# Designing a minibinder against a Pontibacter STAS/SEC14 domain-containing protein

The target is a STAS/SEC14 domain-containing protein from Pontibacter.

Target sequence: MNVYKSVSLEVSTGESHRRLLLRCRAKLNSIEFREGVVEALQHAEAHQIKQWLLDLREIGELDEEEEEWLQRYLFPCLMSKLGTGNYVAMVLSNRCYRNMEEQSGSFGLESYNEMVIIKVFCHLVDAESWLDGKEASQAS

Starting binder sequence: MSKREKIEEVLKLLQELGQPIFFIRPVARALKKSDDETAEKVLQVLRKEKEEPKLTFEELEEEVREILRS

Computed backbone of the complex, before any changes:
């Protein structure tokens, strides 16, 4: 199901409708990225979707402005609107992943709180497997 | 404690306090560019909050950002 589509960003649900898929096709366009995330969040709240797969392999780098926006908007909205059990998998290029690891070590690649868990990957299959494992835990 | 060790401890505390990577990474970048006094101020704020939690998630973020801006 298509939730949002632009030149640089596509937001959809998986076949099970239990996961939001955000795919960026090029360097982030700030307007399109933020519009797509807002639409995704509205859809997630309406349908109680708590799994996010952000495929960012083609963006080059995640801009500091967008990191700040995600911190100040997406993260608080997930906590306030969707409560506990939110999982966000971010898939980056190998280069971007290693840069993050060098900059901040493991602390910059995953974070935990009781409401929102975020983890960074450099292979899509690994992110999907991680979310699949959390899906089983959430069903219990 | 060296500045490098202070930065590592700050990032560890941010993670333990539930801050996401979207904040941990910017803090890491800012502290690497700042002086030792700034890193010490951030470290003390985080240690205090860890020992005696009093701030909301957003209030703690803003306190840290204010120190980094000064």
């Amino acid at each position: 199901m298509n939730v949002y589509k632009s030149v640089s960003l596509e937001v959809s649900t998986g076949e099970s409708h239990r996961r939001l898929l955000l795919r960026c096709r090029a360097k982030l366009n700030s307007i399109e990225f933020r519009e797509g995330v807002v639409e995704a969040l509205q859809h997630a709240e309406a349908h109680q979707i708590k799994q996010w797969l952000l495929d960012l392999r083609e963006i080059g780098e995640l801009d500091e402005e967008e990191e700040e926006w995600l911190q100040r908007y997406l993260f608080p909205c997930l906590m306030s609107k969707l409560g506990t059990g939110n999982y966000v998998a971010m898939v980056l290029s190998n280069r971007c992943y290693r840069n993050m690891e060098e900059q901040s070590g493991s602390f910059g690649l995953e974070s935990y709180n009781e409401m929102v868990i975020i983890k960074v990957f450099c292979h899509l299959v690994d992110a999907e497997s991680w979310l699949d494992g959390k899906e089983a835990s959430q069903a219990s | 404690m060296s500045k490098r060790e202070k930065i590592e401890e700050v990032l560890k505390l941010l993670q333990e306090l539930g801050q996401p990577i979207f904040f941990i990474r910017p803090v890491a970048r800012a502290l690497k560019k700042s002086d030792d006094e700034t890193a010490e101020k951030v470290l003390q704020v985080l240690r205090k909050e860890k020992e005696e939690p009093k701030l909301t998630f957003e209030e703690l973020e803003e306190e840290v950002r204010e120190i980094l801006r000064s």

Every structure and every shift in binding described here is computed rather than measured.

## The binder surface around target Ser111 and Gln71

Once the binder carries Ile21 to Val and Thr56 to Ser, predicted affinity is higher. At the start of helix 2, Val21 keeps the packing on target Gly108, Leu109, Glu110 and Ile118, and now also rests against its backbone hydrogen-bond partner, target Ser111. Loop position 56 has no steady target contact before or after, so valine is the likelier cause, though it is not tested alone. Both changes are carried forward.

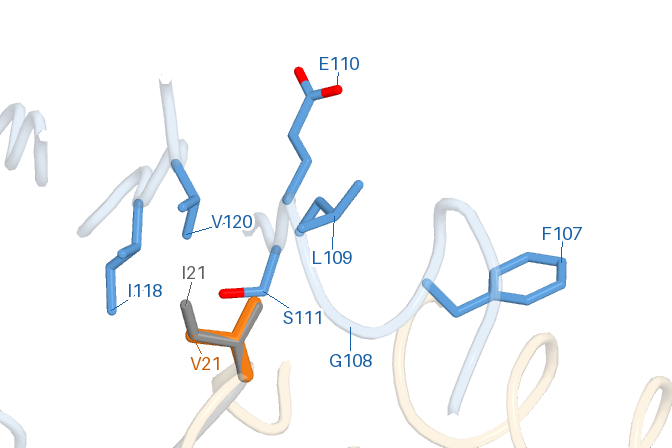
Ile21 to Val, with the old side chain gray, the new one orange, and target residues including Gly108, Ser111 and Ile118 blue. In every panel, a dashed line is a polar contact in that particular model; the text goes by what most predictions agree on, which may be fewer bonds.

With Gln19 to Phe, the binder likely ranks below the best design so far. In the loop before helix 2, Gln19 hydrogen-bonds to target Gln71, whereas phenylalanine only grazes target Gln71 and Ser111. Giving up a polar bond for so little packing may explain the loss.

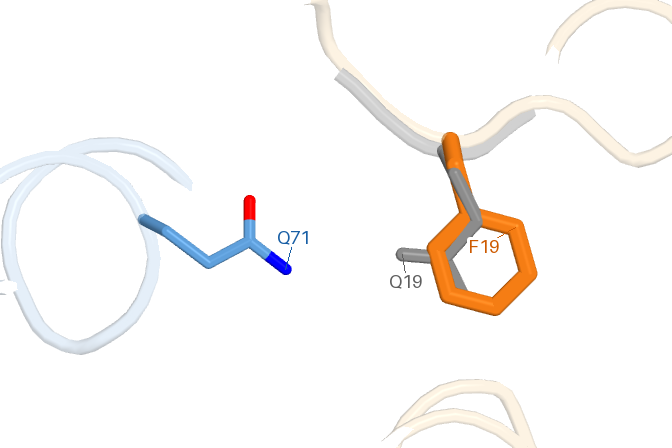
Gln19 to Phe beside target Gln71.

Pairing Phe23 to Ile with Arg65 to Glu is a large predicted loss for binding. Beforehand, Phe23 in helix 2 lies against target Gln71, and Arg65 in helix 4 sits near the like charge of target Arg72. The variant cannot be placed reliably on the target, and neither change can be singled out.

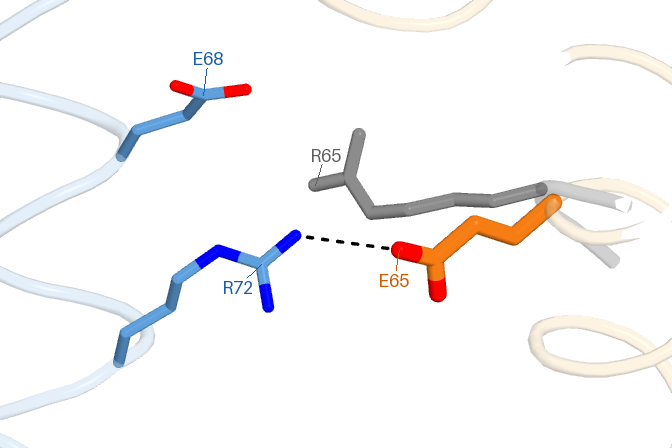
Arg65 to Glu with target Glu68 and Arg72.

It seems from the prediction that Gln19 to Phe and Pro20 to Leu, placed together in the best design so far, favor binding. Pro20 touches target Gln71 and Phe75, while Leu20 reaches from the loop to a hydrophobic patch of target Phe75, Val116 and Ile118. Phe19 only brushes target Ser111. Since Phe19 alone is unfavorable, the gain points to leucine, at least with this neighbor. Both changes are kept.

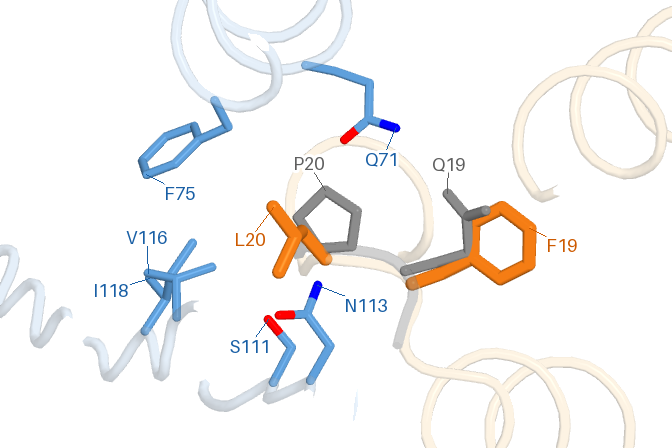
Pro20 to Leu and Gln19 to Phe near target Gln71, Phe75, Val116 and Ile118.

## Helix 2 and its flanks

Grafting Arg29 to Ser and Lys32 to Gln onto the best design so far greatly loosens its modelled grip. Arg29 forms salt bridges with target Glu64 and Glu67, whereas serine makes no lasting contact. Gln32 keeps lysine's hydrogen bond to the backbone of target Gln103 but loses the one to target Glu102. Removing positive charge beside an acidic surface is a plausible cause, though the step does not separate the changes.

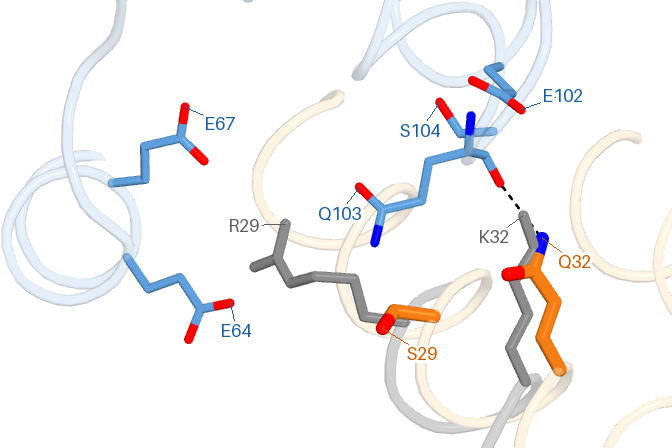
Arg29 to Ser and Lys32 to Gln with target Glu64, Glu67, Glu102 and Gln103.

Once Val21 to Gln and Pro26 to Tyr are in the sequence, affinity is expected to be far lower. Val21 fits against target residues Gly108 through Ser111, and Pro26 scarcely meets target Glu67. Either larger side chain might disturb the seating of helix 2, but no dependable bound structure emerges to show it.

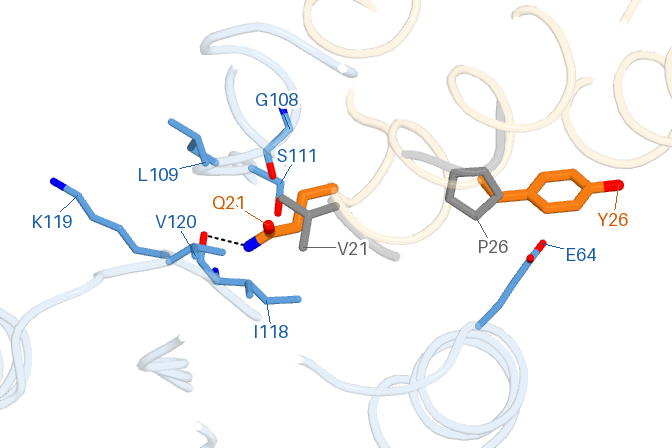
Val21 to Gln and Pro26 to Tyr with target Glu64, Gly108, Ser111 and Ile118.

With Phe22 to Leu and Arg29 to Glu, the binder is predicted to rank far below the best design so far. Phe22 spans target Glu67, Leu70, Gln71, Phe75, Met90 and Ile118, a pocket that leucine may underfill. Glu29 would face the acidic target residues that pair with arginine. Both explanations are inferences, as the variant's position on the target is uncertain.

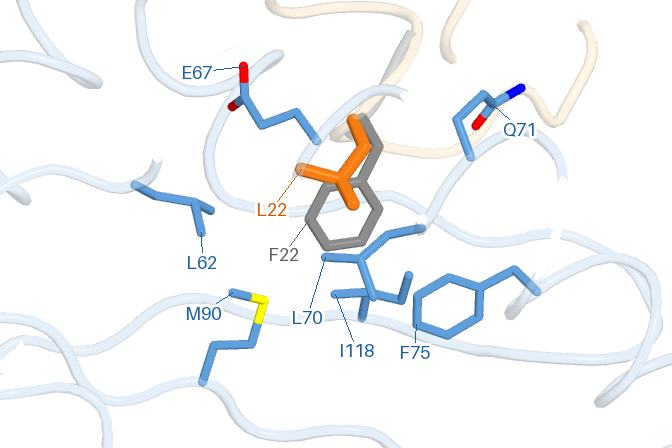
Phe22 to Leu, laid onto the earlier design's pose, among target Leu70, Phe75, Met90 and Ile118.

Gln15 to Met together with Phe22 to Asn is a large loss for computed binding. Gln15 in helix 1 leans on target Phe107 and Tyr112 and hydrogen-bonds to the backbone of target Glu110. Methionine is poorly suited to that bond, and asparagine would put a small polar group in a largely hydrophobic pocket. No trustworthy complex results, and either change could be responsible.

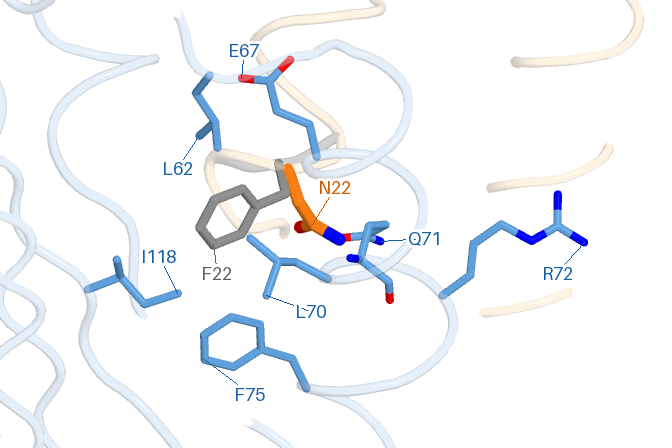
Phe22 to Asn, overlaid on the earlier design's pose, near target Leu70, Gln71, Phe75 and Ile118.

## The binder's first loop and adjoining helices

Leu20 to Asp, placed in the best design so far, seems strongly unfavorable to predicted binding. Leucine covers target Phe75, Val116 and Ile118, and the variant finds no convincing placement. Burying a carboxylate against these nonpolar side chains would probably cost it its water with little in return.

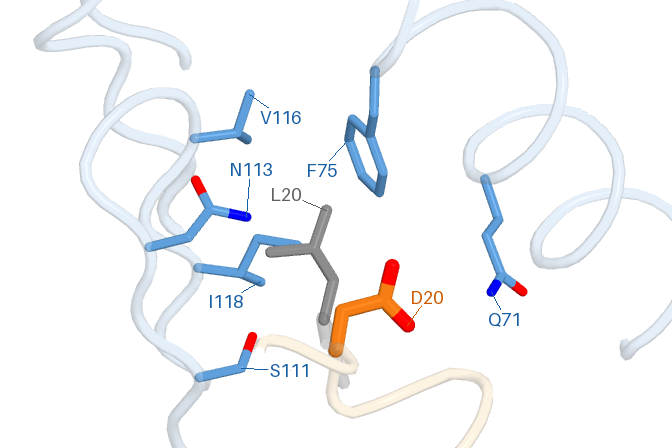
Leu20 to Asp facing target Phe75, Val116 and Ile118.

Introducing Ala28 to Thr sharply loosens the binder's predicted hold. Alanine in helix 2 sits against target Ser104, while threonine only skims target Gln103 and Ser104. Binder Leu11 also loses target Ser104, and the contacts of binder Leu20 and Val21 shift, suggesting that the branched side chain displaces the binder at a tight spot.

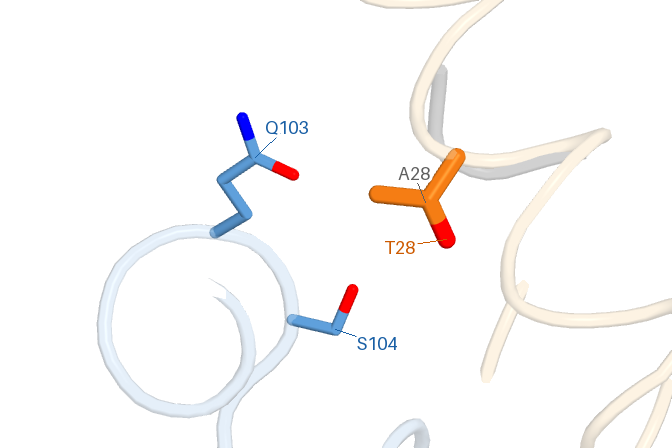
Ala28 to Thr beside target Gln103 and Ser104.

Once Val21 to Pro and Leu55 to Lys are in place, computed affinity is lower. Pro21 retains much of valine's packing but loses the backbone hydrogen bond to target Ser111, consistent with proline's lack of an amide hydrogen. Loop position 55 makes no steady target contact in either form, so the missing bond is the likelier cause, though not an isolated one.

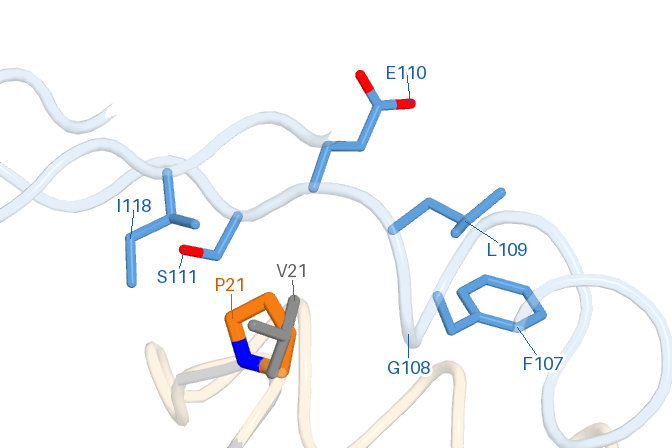
Val21 to Pro with target Gly108, Glu110, Ser111 and Ile118.

With Gln15 to Leu and Phe23 to Asn, the binder is expected to fall far below the best design so far. Leucine cannot reproduce glutamine's hydrogen bond to the backbone of target Glu110, and asparagine offers less surface to target Gln71. The binding mode is unresolved, leaving each change's share unknown.

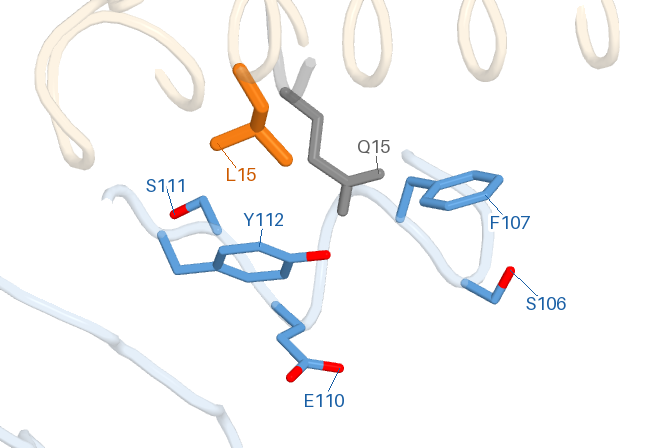
Gln15 to Leu near target Phe107, Glu110 and Tyr112.

Phe19 to His is a large predicted loss for binding. Phe19 has only a glancing contact with target Ser111, yet the histidine variant yields no reliable complex. The contacts do not explain this result.

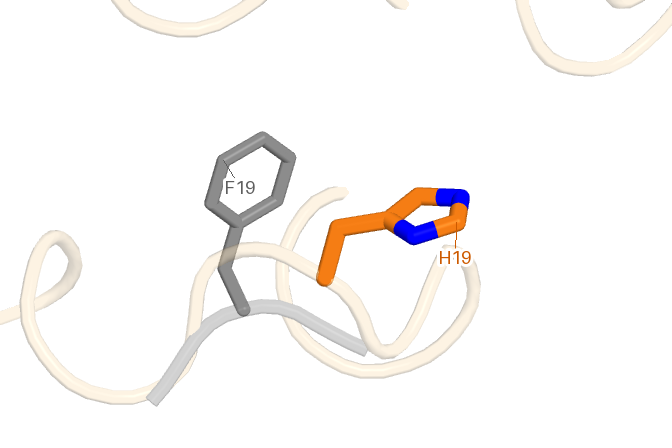
Phe19 to His, laid onto the earlier design's pose, with no target residue close enough to draw.

## The center and rim of the interface

It seems that Arg25 to Trp, placed in the best design so far, is favorable to modelled binding. In helix 2, Arg25 forms a salt bridge with target Glu67 and lies against target Met100 and Gly108. Tryptophan gives up the bridge but packs against these same residues, reaches target Met90 and keeps the hydrogen bond to the backbone of target Gly108. The indole probably suits this methionine-lined site by combining a broad nonpolar face with a hydrogen-bond donor. The change is carried forward.

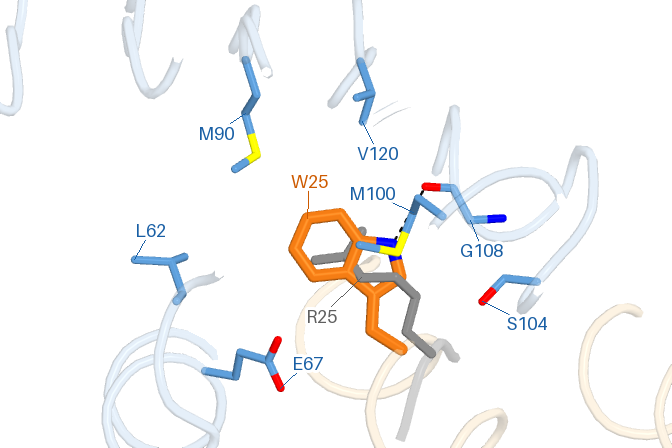
Arg25 to Trp among target Glu67, Met90, Met100 and Gly108.

Grafting Phe23 to Leu onto the best design so far leaves its predicted grip about the same. Both side chains rest on target Gln71, suggesting that this contact does not require an aromatic ring. Phe23 stays.

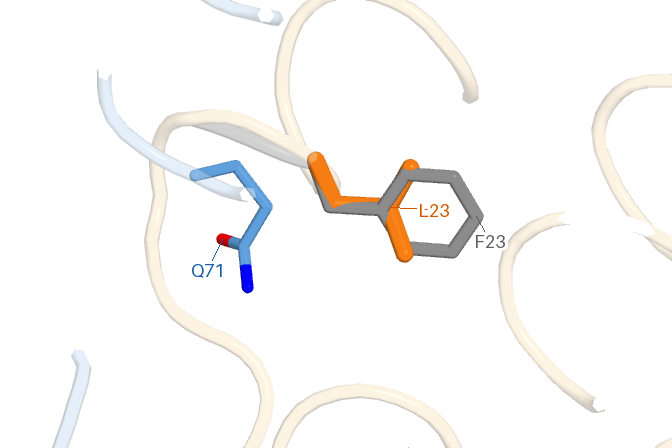
Phe23 to Leu against target Gln71.

Once Leu20 to Tyr is in the sequence, expected affinity is lower. Tyrosine keeps leucine's contacts with target Phe75 and Ile118, loses target Ser111, and adds others, including hydrogen bonds to target Gln71 and Asn113. Meanwhile, binder Val21 loses target Ile118. The larger ring may unsettle its neighbor, but the contacts give no clear explanation.

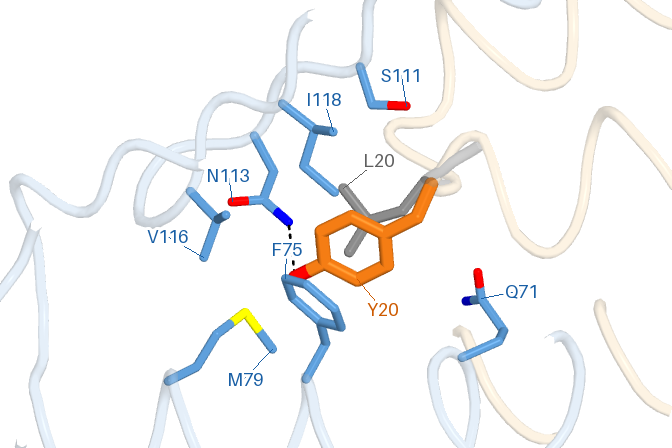
Leu20 to Tyr with target Gln71, Phe75, Asn113 and Ile118.

With Gln15 to Ser and Arg65 to Glu, the binder likely ranks below the best design so far. Serine still touches target Phe107 but loses target Tyr112 and the hydrogen bond to the backbone of target Glu110. Glu65 turns a like-charge pairing with target Arg72 into a salt bridge, yet sits near negatively charged target Glu68. The shorter reach at position 15, the new repulsion or both may account for the loss.

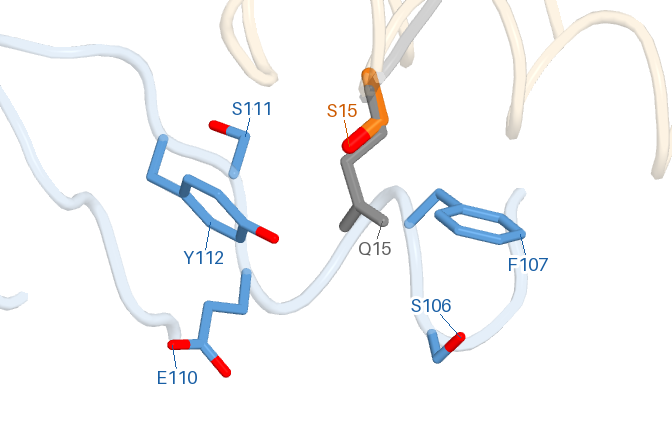
Gln15 to Ser near target Phe107, Glu110 and Tyr112.

## The whole interface

The best design overall carries Gln19 to Phe, Pro20 to Leu, Ile21 to Val, Arg25 to Trp and Thr56 to Ser. It ranks far above the start in predicted binding, and its interface is modelled with confidence.

Final binder sequence: MSKREKIEEVLKLLQELGFLVFFIWPVARALKKSDDETAEKVLQVLRKEKEEPKLSFEELEEEVREILRS

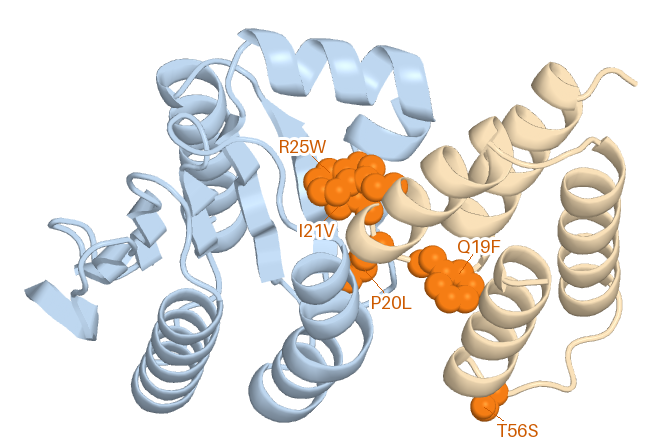
The final complex, with the target pale blue, the binder pale orange and side chains that differ from the start as orange spheres.

The predictions favor a hydrophobic center built from helix 2 and the preceding loop. It uses leucine at binder position 20 against target Phe75 and Ile118, a compact nonpolar residue at 21 whose backbone can bond to target Ser111, and tryptophan at 25 against target Met90 and Met100. Phenylalanine appears to suit the pocket at 22, although it is only replaced alongside other changes. Position 23 accepts phenylalanine or leucine, and the close approach at 28 favors alanine over threonine.

Around this center, the favored designs keep Gln15 bonded to the target backbone, Arg29 paired with target Glu64 and Glu67, and Lys32 against target Gln103, though this evidence also comes from paired changes. The predictions argue against aspartate or tyrosine at 20 and histidine at 19. Less directly, they also argue against proline at 21, a smaller or polar residue at 22, loss of positive charge at 29 and glutamate at 65.